Redesigning a minibinder for an Agriterribacter DUF4142 protein

The target is a DUF4142 domain-containing protein from Agriterribacter, and the binder is a minibinder of 63 residues.

Target sequence: MESKLSILITIVIAFTSCNNNPGKDIAEKADSANTANYDDNLKQDAAPVDKKSADFLVNAVSGGMTEMQLAKLAKEKAISRNVKDYADMIVNDHGVLNDQLQAISSGLHVVLKPPPNEEMQTKLQLLNKHKAKDFDKDFLDMMVKGHEKTIQLFEHASKDVNNAEVKTLIDNALPQLNKHLDSARVLKKMYK

Starting design, the first template: MLTKKMREQNIKSLEKAIKKFEKVYKEFIEAIEKGSSTRKIKTLFYSLINIGLQIEWILSLLL

Every structure here is a computed model, and each effect on binding is a computed interface score rather than a laboratory result.

The first variant carries Ser13→Asp/Lys26→Glu, both in the binder's first helix. It is predicted to bind more tightly than the starting design and becomes the template. Ser13 only grazes the target's Lys72, while Asp13 forms a salt bridge with it. Lys26 has no lasting contact, and Glu26 pairs with the target's Lys4. A likely reason is charge: two acids now face two target lysines.

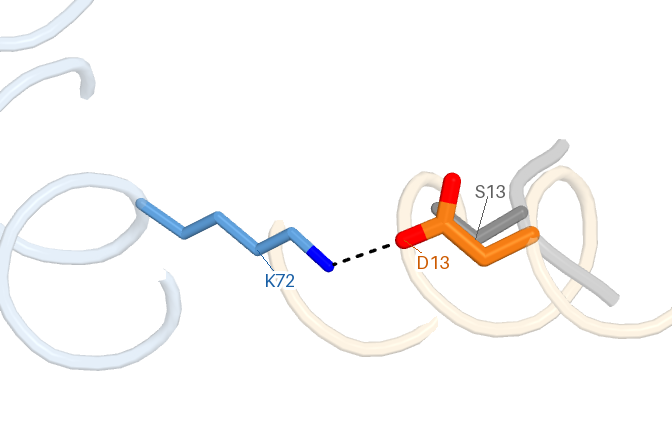
Close-up of Ser13→Asp beside the target's Lys72, with the old side chain gray, the new one orange and the target blue. Each close-up shows one of several predicted models, with close polar atoms joined by dashes; a bond that most other predictions lack is treated as absent in the text.

Next come Lys42→Ile/Tyr46→Lys/Glu56→Asp, all in the second helix. This variant is predicted to be deleterious, so the template stays. Ile42 keeps contact with the target's His109 but loses Leu42 and a salt bridge with Asp45. Tyr46 lies against Leu42, Ser106, His109 and Val111; Lys46 keeps only His109. Asp56 gives up Val12 and Ile26. Losing the aromatic ring at 46 probably contributes, though three changes share the result.

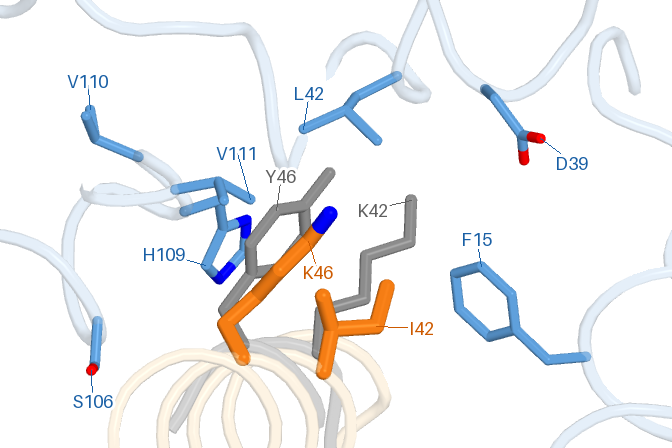
Close-up of Lys42→Ile and Tyr46→Lys near the target's Leu42, Ser106, His109 and Val111.

Leu2→Asn/Ile51→Arg pairs a change in the opening loop with one in the second helix. The variant is expected to be a much weaker binder and is set aside. Asn2 loses light contacts with the target's Gln69 and Leu124. Arg51 gains a hydrogen bond to Gln102, but the binder's Lys20 and Gln54 both lose theirs to that same residue, and Asn10 loses one to Gln69. Large, charged Arg51 may be displacing its neighbors at Gln102.

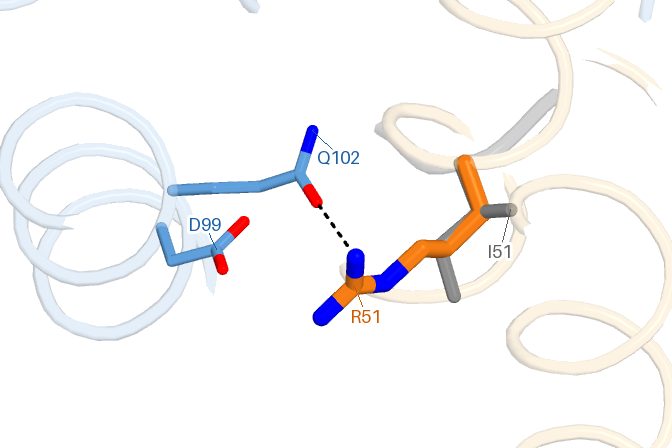
Close-up of Ile51→Arg with the target's Asp99 and Gln102.

Gln9→Met/Glu56→Ala/Trp57→Phe changes one residue in the first helix and two in the second. It is predicted to be beneficial, and all three substitutions carry forward. Met9 touches the target's Lys75 as well as Lys72. Ala56 loses Val12 and Ile26. Phe57 still covers Met65, Gln69, Pro114, Pro115 and Met120, but without the tryptophan's hydrogen bonds to Asn117 and the backbone of Pro115. The contacts don't show which change helps; phenylalanine does keep an aromatic surface against the prolines.

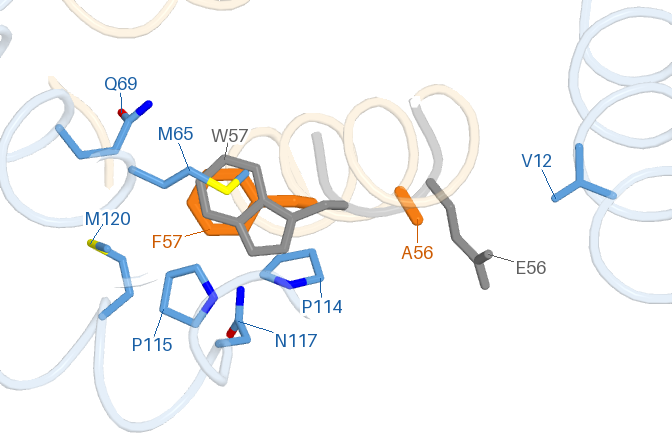
Close-up of Glu56→Ala and Trp57→Phe near the target's Met65, Pro114, Pro115 and Met120.

Lys5→Glu/Thr38→Ser is predicted to be neutral, and the template is kept. Residue 5, early in the first helix, rests against the target's Glu76. Glu5 stays there and its backbone gains a hydrogen bond to Glu76, but its side chain now brings a second negative charge close by. Residue 38 has no lasting target contact in either form. The new hydrogen bond and the like charges may offset each other.

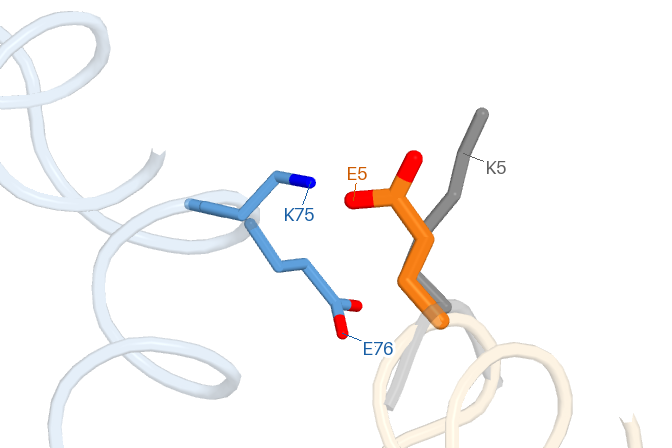
Close-up of Lys5→Glu with the target's Lys75 and Glu76.

With Asn10→Lys/Arg39→Ile/Leu53→Thr, the variant is predicted to bind far more weakly, and none of the three is kept. Asn10, in the first helix, hydrogen-bonds to the target's Gln69 and Lys72; Lys10 keeps only Gln69. In the second helix, residue 39 merely brushes His109 before and after, and Thr53 touches Lys113 as well as Pro114. The binder's Thr3 also loses its contacts with Glu76. Placing Lys10 near Lys72 sets like charges together, a plausible part of the loss.

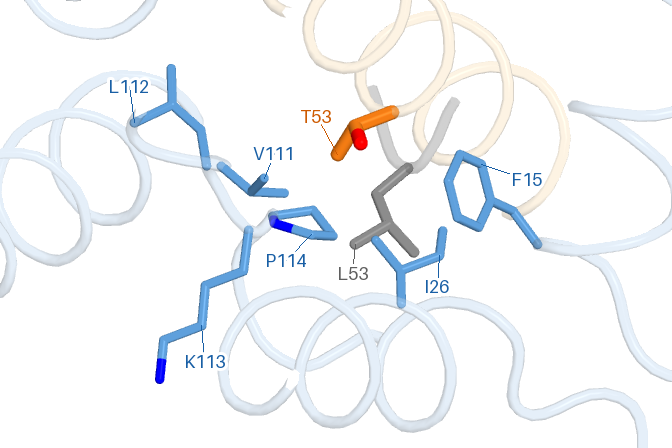
Close-up of Leu53→Thr near the target's Lys113 and Pro114.

Thr3→Ser/Met9→Glu/Leu53→Tyr is also predicted to be deleterious, and the template is unchanged. Ser3 keeps a hydrogen bond to the target's Glu76 but loses the surrounding contact. Glu9 exchanges its predecessor's cover over Lys72 and Lys75 for a salt bridge with Lys75. Tyr53 reaches Val111, Lys113 and Pro114, where Leu53 meets only Pro114. More contact at 53 and a new salt bridge at 9 don't explain a weaker prediction, so the cause stays open.

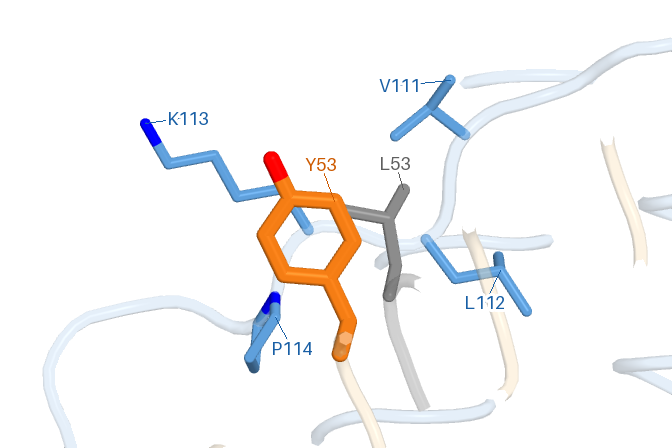
Close-up of Leu53→Tyr with the target's Val111, Lys113 and Pro114.

In Asn10→Glu/Gly35→Gln/Gln54→Asn, the changes fall in the first helix, the connecting loop and the second helix. The variant is expected to be a weaker binder and isn't carried forward. Glu10 holds the target's Gln69 and gains a salt bridge with Lys72. Residue 35 has no lasting contact. Gln54 hydrogen-bonds to Gln102, but Asn54 loses that link and only grazes Met65. Asparagine's shorter side chain may be unable to hold Gln102.

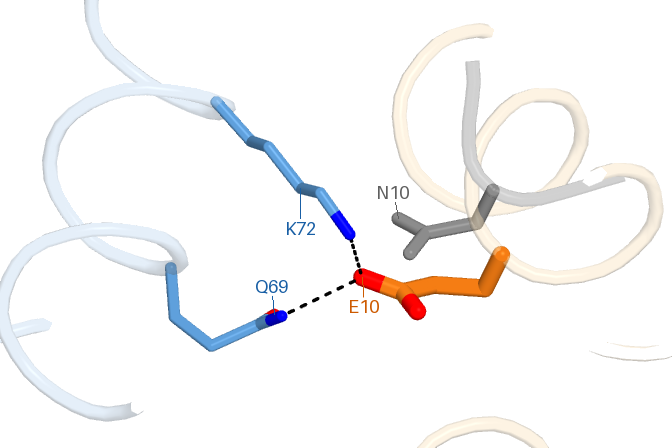
Close-up of Asn10→Glu with the target's Gln69 and Lys72.

Phe21→His/Phe28→Ile/Ile41→Arg comes out predicted as neutral, so the template remains. Phe21, in the first helix, sits on the target's Leu8, whereas His21 meets Ser6 and Ile7. Residues 28 and 41 have no lasting target contact in either version. The whole binder shifts in the model, and its Lys20 gains a salt bridge with Asp99. With the pose itself moving, the contacts can't assign a separate effect to each change.

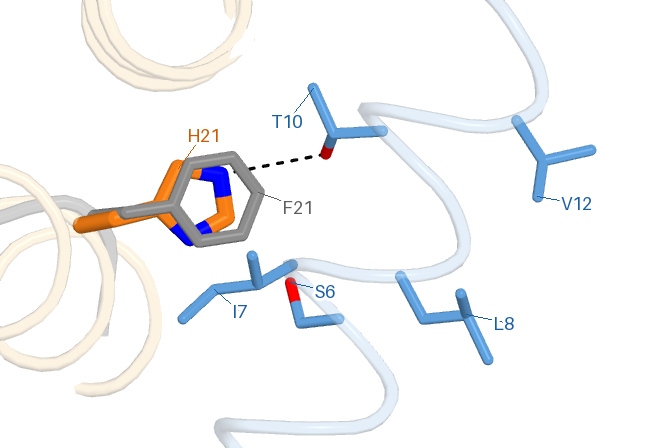
Close-up of Phe21→His near the target's Ser6, Ile7 and Leu8.

Ile49→Val/Asn50→Val alters two neighbors in the middle of the second helix. It is predicted to be strongly deleterious, and the template stands. Ile49 lies on the target's Val111. Asn50 touches Gln102 and Leu112, and its side chain hydrogen-bonds to Ser106 and to the backbone of Val110 and Leu112. The model finds no placement for this variant that can be trusted, so no new contacts can be read. Valine's side chain can't form hydrogen bonds, which probably matters at 50.

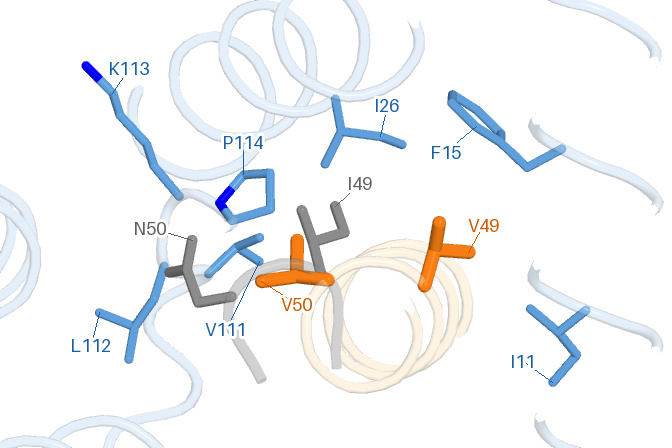
Close-up of Ile49→Val and Asn50→Val near the target's Val111 and Leu112.

Lys5→Glu/Thr43→Lys/Phe57→Met is predicted to bind much more weakly, leaving the template in place. Glu5 again sits near the target's Glu76, with like charges facing. Lys43 still rests on Gly107. Met57 keeps Met65 and Pro114 but loses Gln69, Pro115 and Met120, and the binder's Gln54 loses its hydrogen bond to Gln102. The missing aromatic ring at 57 is a reasonable suspect, not an isolated cause.

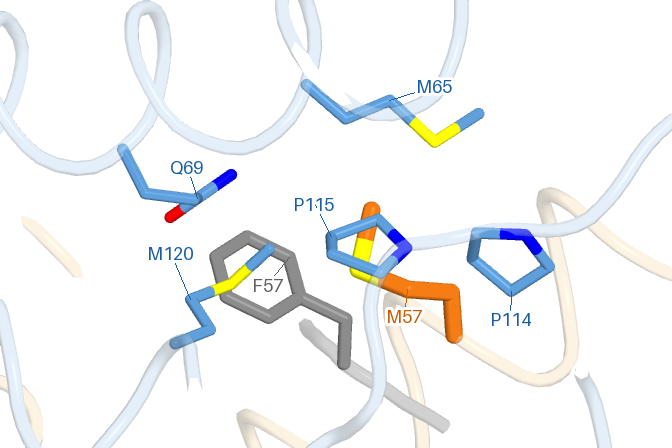
Close-up of Phe57→Met with the target's Met65, Gln69, Pro114, Pro115 and Met120.

For Phe21→Glu/Ser36→Thr/Ile49→Gly, the prediction is again neutral, and the template is retained. Glu21 still touches the target's Leu8, and loop residue 36 has no lasting contact. Gly49 loses Val111 and only brushes Ile11 and Phe15. Nearby, the binder's Tyr46 gains Phe15 and Val110, and Leu48 gains Ile11, while Ser47 loses a hydrogen bond to Ser106. These neighboring gains may compensate for the side chain missing at 49.

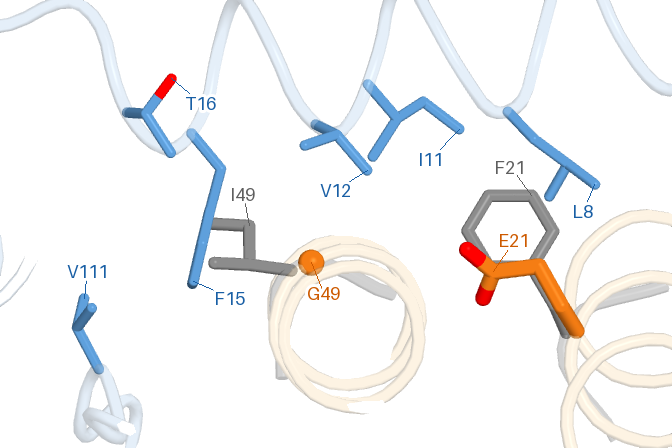
Close-up of Phe21→Glu and Ile49→Gly near the target's Leu8, Ile11, Phe15 and Val111.

Lys42→Gly/Ser47→Leu/Ile49→Leu, all in the second helix, is predicted to be beneficial and becomes the new template. Gly42 has only slight contact with the target's Ser106 and His109. Leu47 gives up a hydrogen bond to Ser106 but lies against both Ser106 and Gln102. Leu49 trades Val111 for Phe15. Greater nonpolar contact at 47 may help, although the three effects can't be separated.

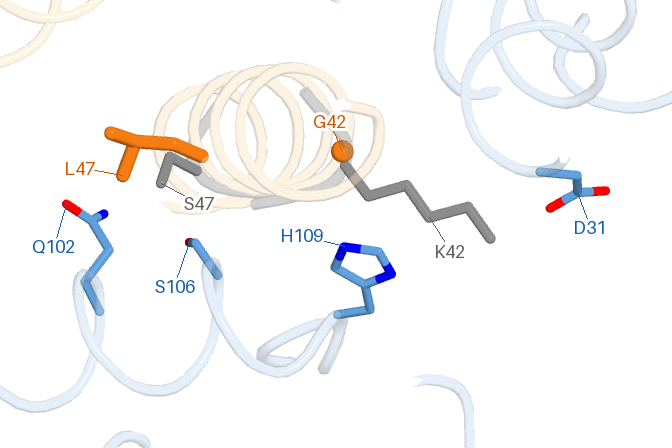
Close-up of Lys42→Gly and Ser47→Leu with the target's Gln102, Ser106 and His109.

Arg39→Leu/Thr43→Val/Leu48→Pro also falls in the second helix. It is expected to be a far weaker binder, and the template doesn't change. Arg39 barely reaches the target's Asp45 and His109, Thr43 rests on Gly107, and Leu48 has no lasting contact. No reliable pose emerges for the variant. Proline commonly disrupts helices, so Pro48 could disturb the binder's own fold, though the other two changes may also contribute.

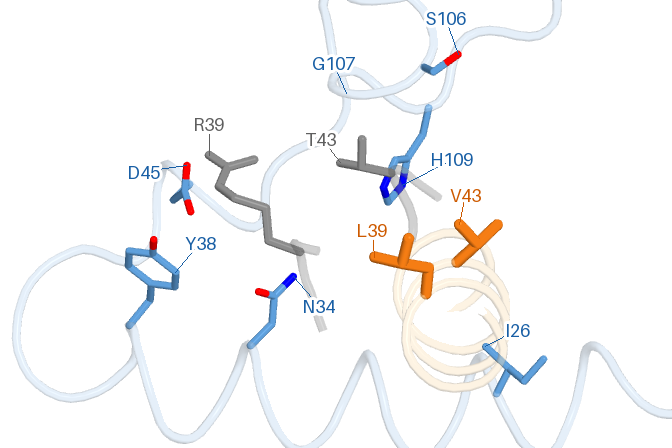
Close-up of Arg39→Leu and Thr43→Val, laid onto the template's pose, near the target's Asp45, Gly107 and His109.

Lys20→Arg/Tyr46→Leu/Ile55→Met is predicted to be severely deleterious and is dropped. In the template, Lys20 hydrogen-bonds to the target's Gln102, Tyr46 covers Ser106, His109 and Val111, and Ile55 sits on Leu8. The variant's placement is too uncertain to show what replaces them. As with Lys46 earlier, Leu46 removes an aromatic ring, which may be part of the problem.

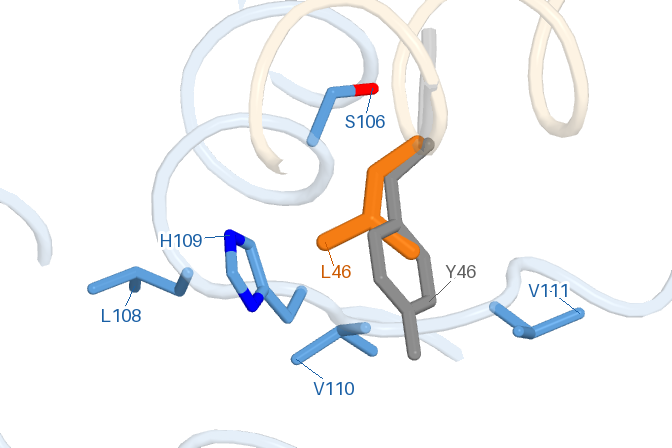
Close-up of Tyr46→Leu, laid onto the template's pose, with the target's Ser106, His109 and Val111.

Lys5→Glu/Gly42→Glu/Gln54→Met is predicted to bind far more weakly, so the template persists. Lys5 rests on the target's Glu76, Gly42 scarcely meets Ser106 and His109, and Gln54 hydrogen-bonds to Gln102. The variant has no dependable pose. Methionine lacks glutamine's amide, so losing the link to Gln102 is one plausible contributor.

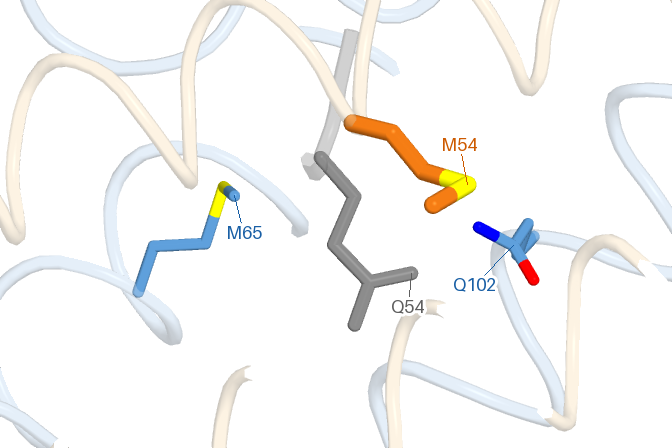
Close-up of Gln54→Met, laid onto the template's pose, with the target's Met65 and Gln102.

Phe21→Leu/Asn50→Lys joins the two helices in one variant. It is predicted to be markedly deleterious and isn't adopted. Phe21 lies on the target's Ile11. Asn50 touches Leu112 and hydrogen-bonds to Ser106 and to the backbone of Val110 and Leu112. Again the model gives no trustworthy pose. Lysine, like valine before it, lacks asparagine's amide, which may be what this spot needs.

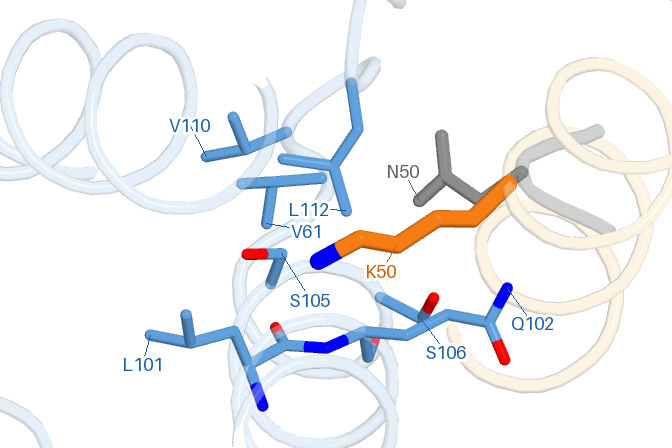
Close-up of Asn50→Lys, laid onto the template's pose, with the target's Gln102, Ser106, Val110 and Leu112.

The best design overall is therefore the template with Gly42, Leu47 and Leu49, which also carries Met9, Asp13, Glu26, Ala56 and Phe57. It is predicted to bind much more tightly than the starting design.

Final design: MLTKKMREMNIKDLEKAIKKFEKVYEEFIEAIEKGSSTRKIGTLFYLLLNIGLQIAFILSLLL

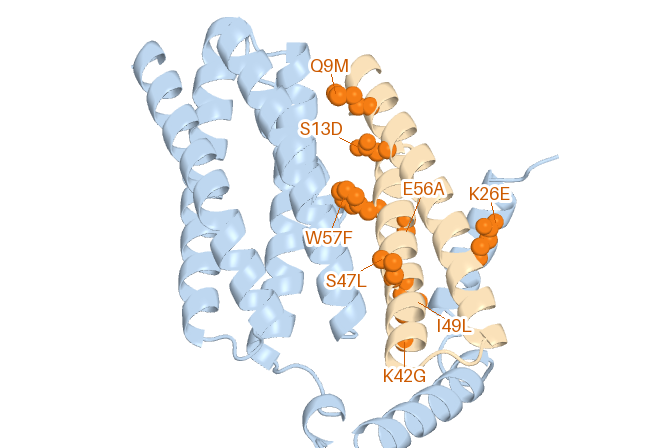
The whole final complex, with the target pale blue, the binder pale orange and the side chains that differ from the start shown as orange spheres.

What does this target want from a binder? In the first helix, the predictions favor acids that meet target lysines, as Asp13 does at Lys72, and they keep a methionine at 9 over Lys72 and Lys75. Asn10 is best left alone, since neither lysine nor glutamate there comes with a gain. In the second helix, they favor an aromatic residue at 57 against Met65, Pro114 and Pro115, tyrosine at 46 beside His109 and Val111, and leucines at 47 and 49. Asn50 and Gln54 appear to serve best as they are, with amides that hydrogen-bond to the target's 106–112 stretch and to Gln102. Position 21 looks more tolerant, as histidine and glutamate are both predicted neutral in their combinations. The predictions advise against arginine at 51, proline at 48, and losing the amide at 50 or the ring at 46 or 57. Nearly all of this comes from substitutions made together, so each lesson is a lead to test singly, not a settled rule.